# Mutations in a minibinder against a Bacillota alpha/beta hydrolase

The target is an alpha/beta superfamily hydrolase from Bacillota.

Target sequence: MFVQLNSIKMYYKRYGSGRPLILLHGNGEDHTIFREIIKPLSRNFTVYLPDSRGHGKSSGTGELHYMDMASDMAQFIRKLGIESPAFYGFSDGGIVGLLLASRRPGLISHLIVSGANLNPNGLKPELRIPLKFSYFWNRDPKVRLMLTEPSITRSQLKNIRAKTLVLAGSRDLVKESQTKEIARQIPRARLRILKGESHESYVVHNLSLAAIIEHELLR

Starting binder sequence: MFDSRFQKLLNKVIKFVKKGGNDFDDLFKLIESLATFKLSPKIKKFLEILKADLKKFKAFKKKGNPPRSKEFLEDILEFLEFILEEYKEENED

Predicted structure:
């Protein structure tokens, strides 16, 4: 399905019925990373799976900025008449979720973020440096986005009103200090560092994410 | 498993790059030598990334258009220093 936003045409899938829940993918991905968790979540939630600007079947192949992507999500919520959705964001989708919740306090009821960073230096060298190599050879806007943004301030984090669960793996590609800072600055945040998990291991094509989301949202 | 010869060679490569060594054939051979050691899958993966990008840069240089050599070498140096720290941590007692 498609929805026309102010500057892009956004592709999304929708499943189930109940409390609205948005699942937003990371850089260079699309909604398909969540395929395995659609069925279990659809029993209690109306699950929305948009493709971000310049990803999957969505338009907007030019220059990318996280604030524009957050604006897209605010427009998506309003144009579809989605009331007080819970929002789950993975990696880039987590960054978008933080910016959305900060800029539009009260728009979403609950925020869950996995592997979000506050700035490019929050990416460990094992990710950041190969991205620099990639960008050296191929000027991909998605790679440029990760190397130049975000720049999320403490005051922006403090402006988030939603109850928030901040997730990362203990072997994540985001520096644990930034994960902890995100959780420390958001007024109603909880932190879970998942022992033994990497950046994507509990998220991408993994059923275990459903249990984490349900536990947080249905408690 | 710790191998002091690997760490010594890695430190030598780091010093080579720090001194502005821009003989990429020599740098590639040094990275290949590092890859011959018995290493964890993680360290082997990092060295394979380095080798792949050096190979691309050598091919690009042969075409007579080697832009941003300093930028490329700075990124290489940062990754080599990261690999050294990862190796030390894997073998920390």
């Amino acid at each position: 399905m498609f929805v026309q936003l102010n500057s892009i045409k956004m592709y999304y899938k929708r499943y189930g019925s109940g409390r609205p829940l948005i699942l937003l993918h990371g850089n260079g991905e699309d909604h398909t990373i969540f395929r395995e968790i659609i069925k279990p979540l659809s029993r209690n939630f109306t699950v929305y799976l948009p493709d971000s600007r310049g990803h999957g079947k969505s338009s907007g192949t030019g220059e990318l900025h996280y604030m524009d992507m957050a604006s897209d999500m605010a427009q998506f919520i309003r144009k579809l008449g989605i009331e007080s959705p819970a929002f789950y964001g993975f990696s880039d989708g987590g960054i978008v979720g933080l910016l959305l919740a900060s800029r539009r306090p009260g728009l979403i009821s609950h925020l869950i973020v996995s592997g979000a960073n506050l700035n490019p230096n929050g990416l460990k060298p094992e990710l950041r440096i190969p991205l620099k190599f990639s960008y050296f050879w191929n000027r991909d806007p998605k790679v440029r986005l990760m190397l130049t943004e975000p720049s999320i301030t403490r005051s922006q984090l403090k402006n988030i009103r939603a109850k928030t669960l901040v997730l990362a793996g203990s072997r994540d590609l985001v520096k644990e200090s930034q994960t902890k800072e995100i959780a420390r600055q958001i007024p109603r945040a909880r932190l879970r560092i998942l022992k033994g998990e990497s950046h994507e291991s509990y998220v991408v094509h993994n059923l275990s994410l459903a249990a984490i989301i349900e536990h947080e949202l249905l408690r | 498993m710790f191998d002091s010869r690997f760490q010594k060679l890695l430190n030598k490569v780091i010093k080579f790059v720090k001194k502005g060594g821009n003989d990429f054939d020599d740098l590639f051979k040094l990275i290949e030598s590092l890859a011959t050691f018995k290493l964890s899958p993680k360290i082997k993966k990092f060295l394979e990334i380095l080798k792949a990008d050096l190979k691309k840069f050598k091919a690009f240089k042969k075409k007579g258009n080697p832009p941003r050599s300093k930028e490329f070498l700075e990124d290489i140096l940062e990754f080599l220093e990261f690999i050294l720290e990862e190796y030390k941590e894997e073998n920390e007692d």

All structures and outcomes described here are computational predictions, and none has been measured in the laboratory.

## Trial 1: D75R

The binder's Asp75, on helix 4, lies against target Lys132 and Phe133 and forms a salt bridge with the lysine. With arginine in its place, predicted binding is reduced. The variant cannot be placed reliably on the target, perhaps because attraction to Lys132 has become repulsion. The starting design remains the parent sequence, the one on which further mutations are made.

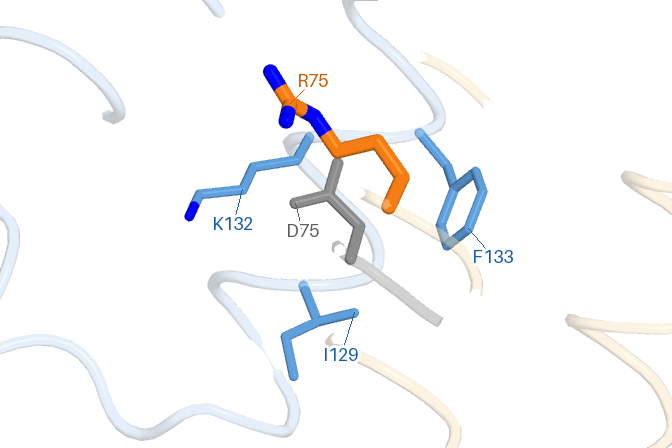
D75R beside target Ile129, Lys132 and Phe133, with the old side chain gray, the new one orange and target residues blue. Here and below, any dashes link polar atoms that lie close in one sampled model; only those that persist from model to model count as bonds in the text.

## Trial 2: R68Y

Tyrosine replaces the binder's loop residue Arg68, which touches target Phe136, hydrogen-bonds to its backbone and sits near the like-charged Arg139. The variant comes out behind in the prediction and is set aside. Its binding mode is uncertain, but a rigid ring may fit this loop poorly.

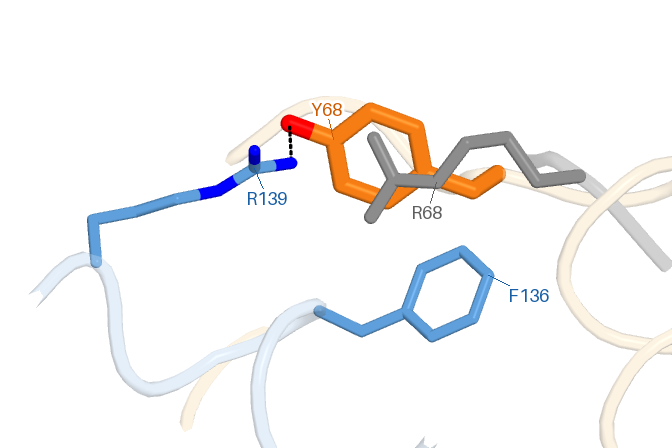
R68Y with target Phe136 and Arg139.

## Trial 3: F46S

Phe46, on binder helix 3, rests against target Glu126 and is mutated to serine. Predicted binding is greatly reduced, so phenylalanine stays. No dependable arrangement of the complex emerges. Serine is probably too small to cover the same surface, and the ring may also support the binder's own fold.

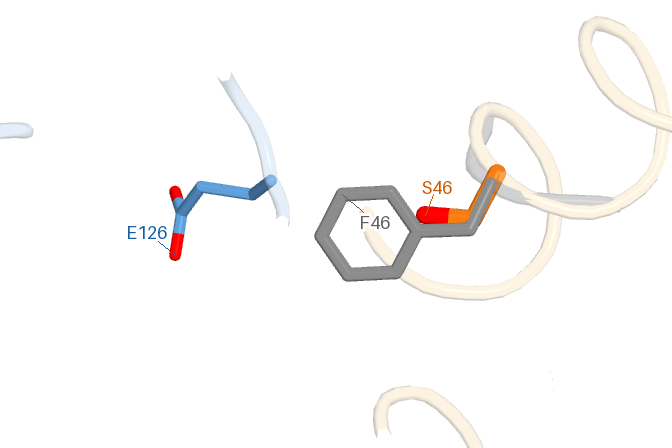
F46S, laid onto the earlier design's pose, near target Glu126.

## Trial 4: D53Q

The binder's Asp53, on helix 3, contacts target Phe133 and hydrogen-bonds to Trp137. Changing it to glutamine improves predicted binding, and the variant becomes the parent sequence. Gln53 keeps both interactions, while binder Ile49 loses contact with target Pro130. The contacts alone do not explain the gain, although a neutral amide plausibly costs less to bury beside aromatic rings than a carboxylate.

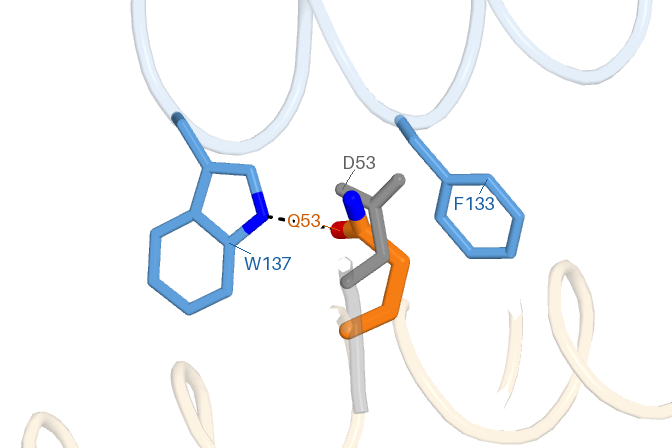
D53Q with target Phe133 and Trp137.

## Trial 5: E92A

Alanine replaces Glu92, a loop residue near the binder's C terminus with no persistent target contact. Predicted binding is unchanged, and the mutation is not kept. Alanine also makes no lasting contact, as expected of a position outside the interface.

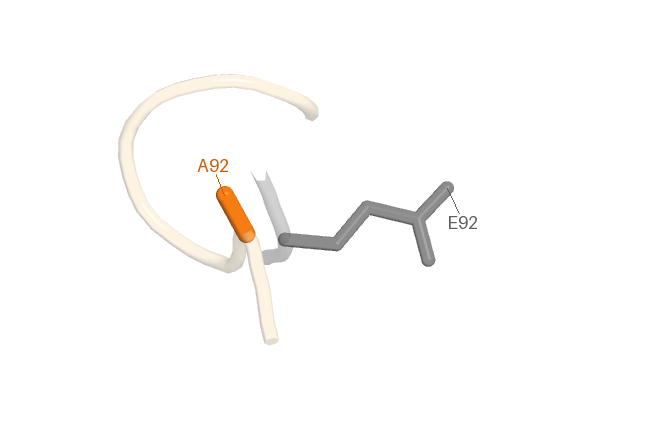
E92A, with no target residue near enough to be drawn.

## Trial 6: K42R

Lys42, on binder helix 3, has no regular partner on the target and becomes arginine. The variant comes out about level with the parent sequence and is not adopted. Arg42 does reach target Glu126 and forms a salt bridge, but such a pair may be worth little where water competes for both charges.

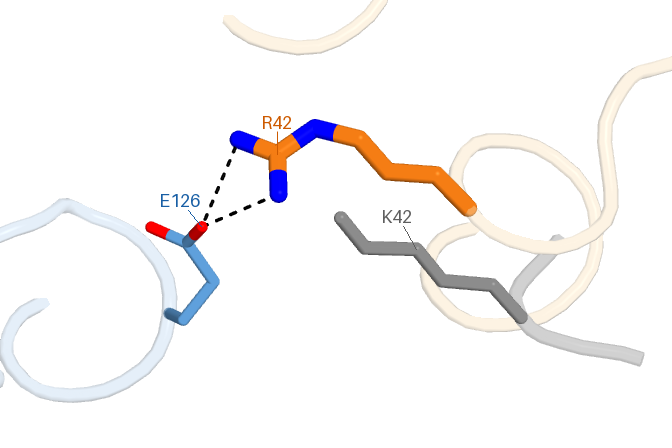
K42R with target Glu126.

## Trial 7: F79Q

On binder helix 4, Phe79 sits against target Ile129 and Phe133. Substituting glutamine leaves predicted binding essentially unchanged. Gln79 touches the same pair, while binder Phe46 gains contacts with target Pro125 and Ile129, and binder Ile49 also meets Ile129. These additions may offset the loss of the ring. The parent sequence retains Phe79.

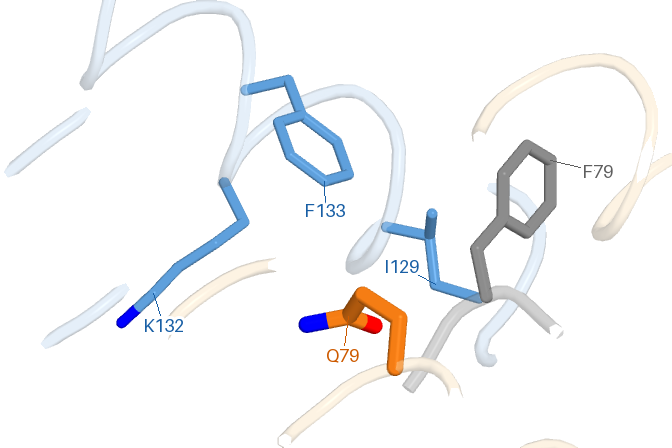
F79Q with target Ile129, Lys132 and Phe133.

## Trial 8: Q53R

Arginine replaces the binder's Gln53, which touches target Phe133 and hydrogen-bonds to Trp137. This variant falls far behind in the prediction and is discarded. It has no well-defined position on the target, which suggests that a long, charged side chain is hard to accommodate beside these rings.

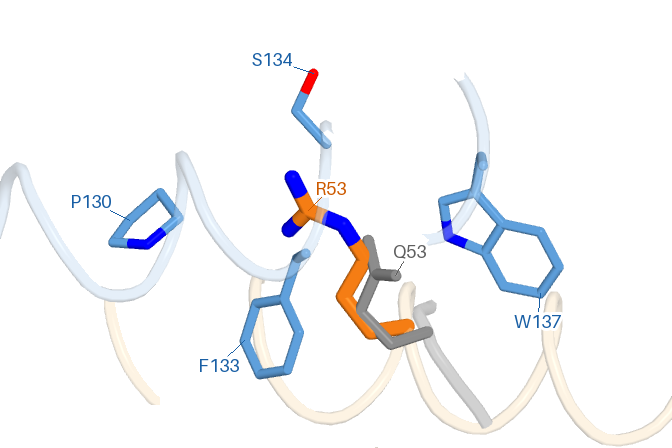
Q53R with target Pro130, Phe133, Ser134 and Trp137.

## Trial 9: R68E

Glutamate reverses the charge of binder Arg68, which lies near target Arg139 and both touches Phe136 and hydrogen-bonds to its backbone. There is no appreciable change in predicted binding, and arginine is retained. Glu68 only grazes Phe136. Relief of charge repulsion may balance the lost interactions, or neither may matter much.

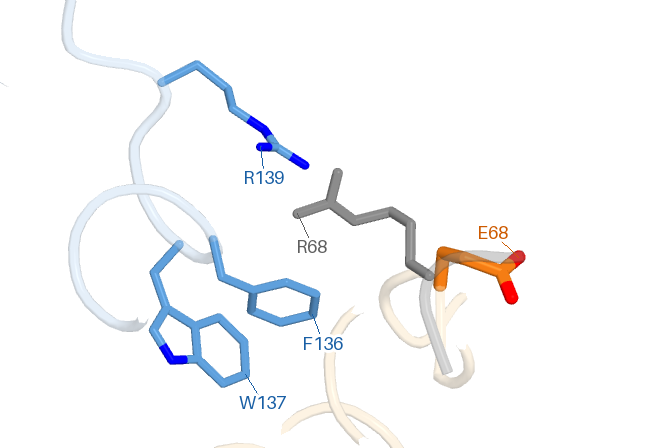
R68E with target Phe136, Trp137 and Arg139.

## Trial 10: E78P

Glu78, on binder helix 4, forms salt bridges with target Arg128 and Lys132 and leans on Ile129 and Lys132. Proline here reduces predicted binding and is not carried forward. Only a marginal contact with Ile129 survives. Both salt bridges are gone, and proline, lacking a backbone amide hydrogen, may also distort the helix; this trial cannot separate the two effects.

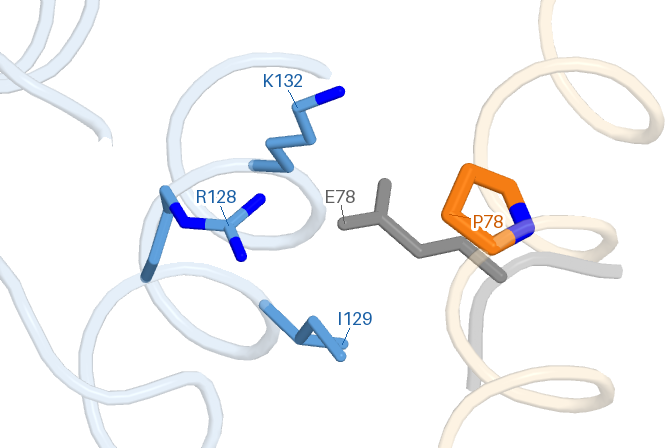
E78P with target Arg128, Ile129 and Lys132.

## Trial 11: K56Y

Lys56, on binder helix 3, lies against target Trp137 and is exchanged for tyrosine. The prediction puts the variant behind the parent sequence, which stands. Tyr56 still touches Trp137, so the contacts give no clear reason. A flexible, positively charged lysine may simply suit the indole ring better.

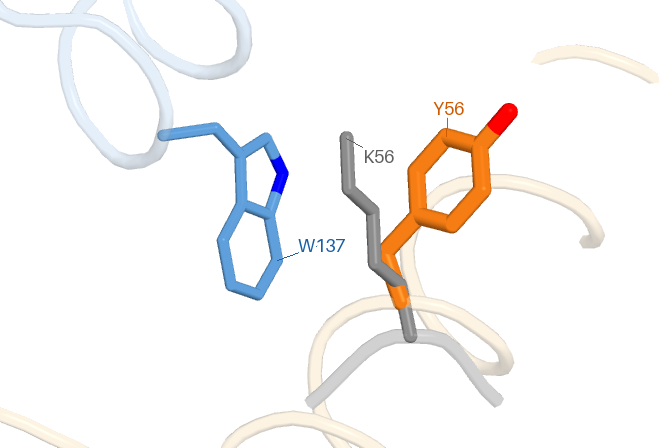
K56Y with target Trp137.

## Trial 12: D75I

Isoleucine replaces binder Asp75, which in the current parent sequence touches target Lys132 and Phe133 without the earlier salt bridge. Predicted binding is greatly improved, and D75I joins D53Q in the parent sequence. Ile75 keeps both contacts and adds target Phe136. A hydrophobic side chain probably matches the two rings and the aliphatic stem of Lys132, whereas aspartate or arginine would bring a charge into this largely nonpolar patch.

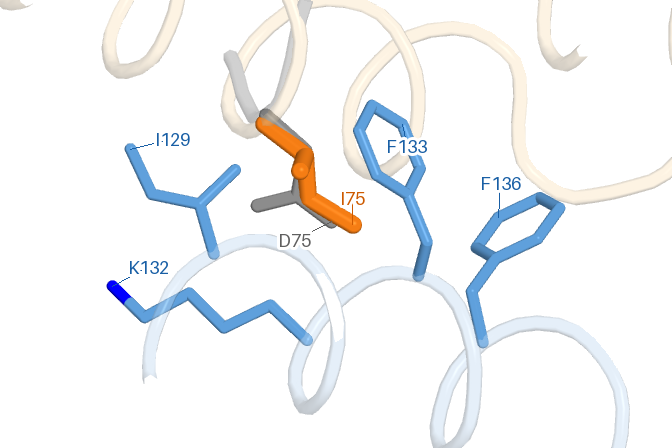
D75I with target Ile129, Lys132, Phe133 and Phe136.

## Trial 13: I49F

Ile49, on binder helix 3, now has no consistent target contact and is enlarged to phenylalanine. Predicted binding stays about the same, so isoleucine is kept. Phe49 reaches target Pro130 and Phe133, but binder Phe46 loses its contact with target Glu126, and the gain and loss may cancel.

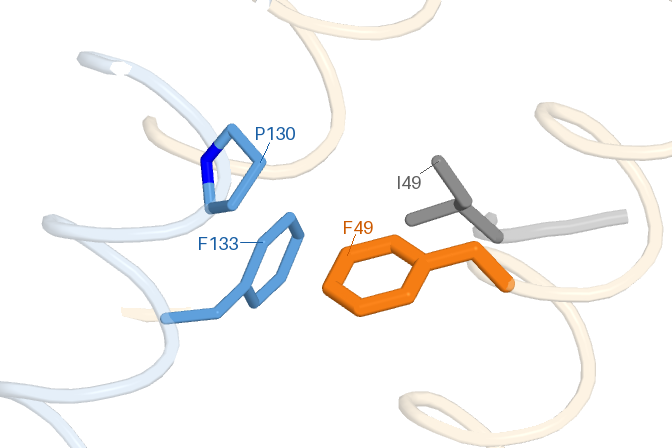
I49F with target Pro130 and Phe133.

## Trial 14: Q53F

The binder's Gln53, still touching target Phe133 and hydrogen-bonded to Trp137, becomes phenylalanine. The variant comes out far behind in the prediction and is dropped. The ring contacts target Phe133, Phe136 and Trp137, but the hydrogen bond disappears, and Phe133 gains binder Ile49 as a neighbour while losing binder Phe72. The wider contact apparently cannot repay the missing bond and the altered packing.

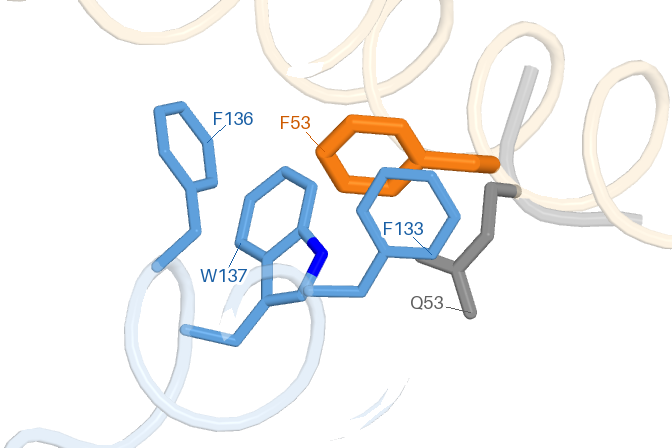
Q53F with target Phe133, Phe136 and Trp137.

## Trial 15: R68K

Lysine replaces binder Arg68, which in this parent sequence merely lies near target Arg139. Predicted binding is unchanged, and the mutation is not adopted. Lys68 touches target Phe136 but leaves a positive charge beside Arg139, and the added contact seems to count for little.

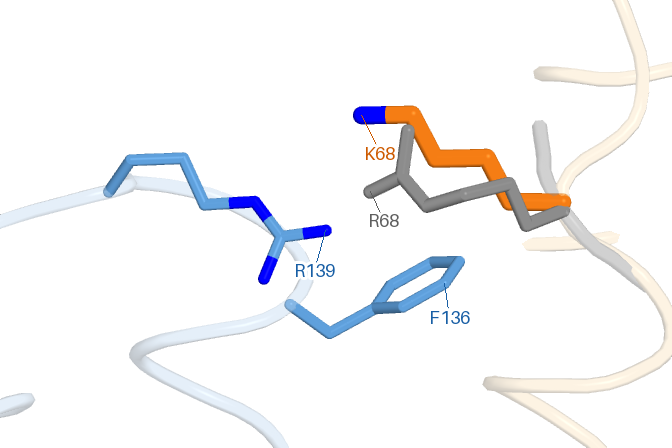
R68K with target Phe136 and Arg139.

## The design carrying D53Q and D75I

The best design overall combines D53Q and D75I. It comes out far ahead of the starting design in the prediction, and its interface is modelled with confidence.

Final binder sequence: MFDSRFQKLLNKVIKFVKKGGNDFDDLFKLIESLATFKLSPKIKKFLEILKAQLKKFKAFKKKGNPPRSKEFLEIILEFLEFILEEYKEENED

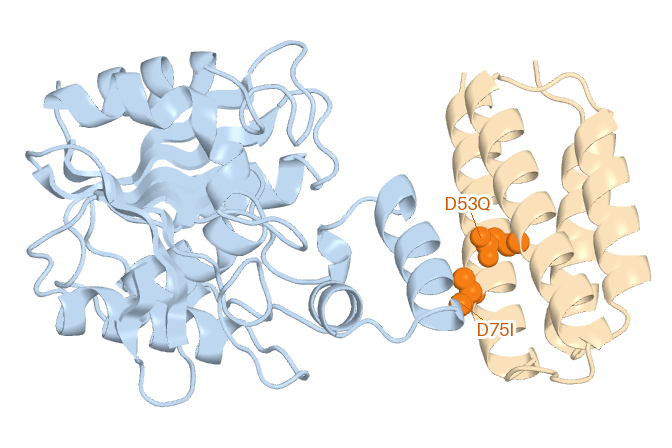
The whole final complex, with the target pale blue, the binder pale orange and the side chains changed by D53Q and D75I as orange spheres.

The predictions favor a binder whose helices 3 and 4 cover the target's Phe133, Phe136 and Trp137. Among the residues tried, binder position 75 does best with hydrophobic isoleucine, and position 53 with glutamine, which is neutral yet hydrogen-bonds to target Trp137. The predictions also favor keeping the binder's bulky Phe46 at target Glu126, its Lys56 at target Trp137, and its acidic Glu78 at target Arg128 and Lys132. Binder Phe57, Phe60, Phe72, Ile76 and Phe82 supply further nonpolar contacts, though none is tested by mutation.

The substitutions tried at binder positions 42, 49, 79 and 92 make little predicted difference, and position 68 accepts flexible side chains of either charge. The changes the predictions disfavor in the binder are a charge at 53 or 75, an aromatic ring at 53, 56 or 68, a small polar residue at 46, and proline at 78.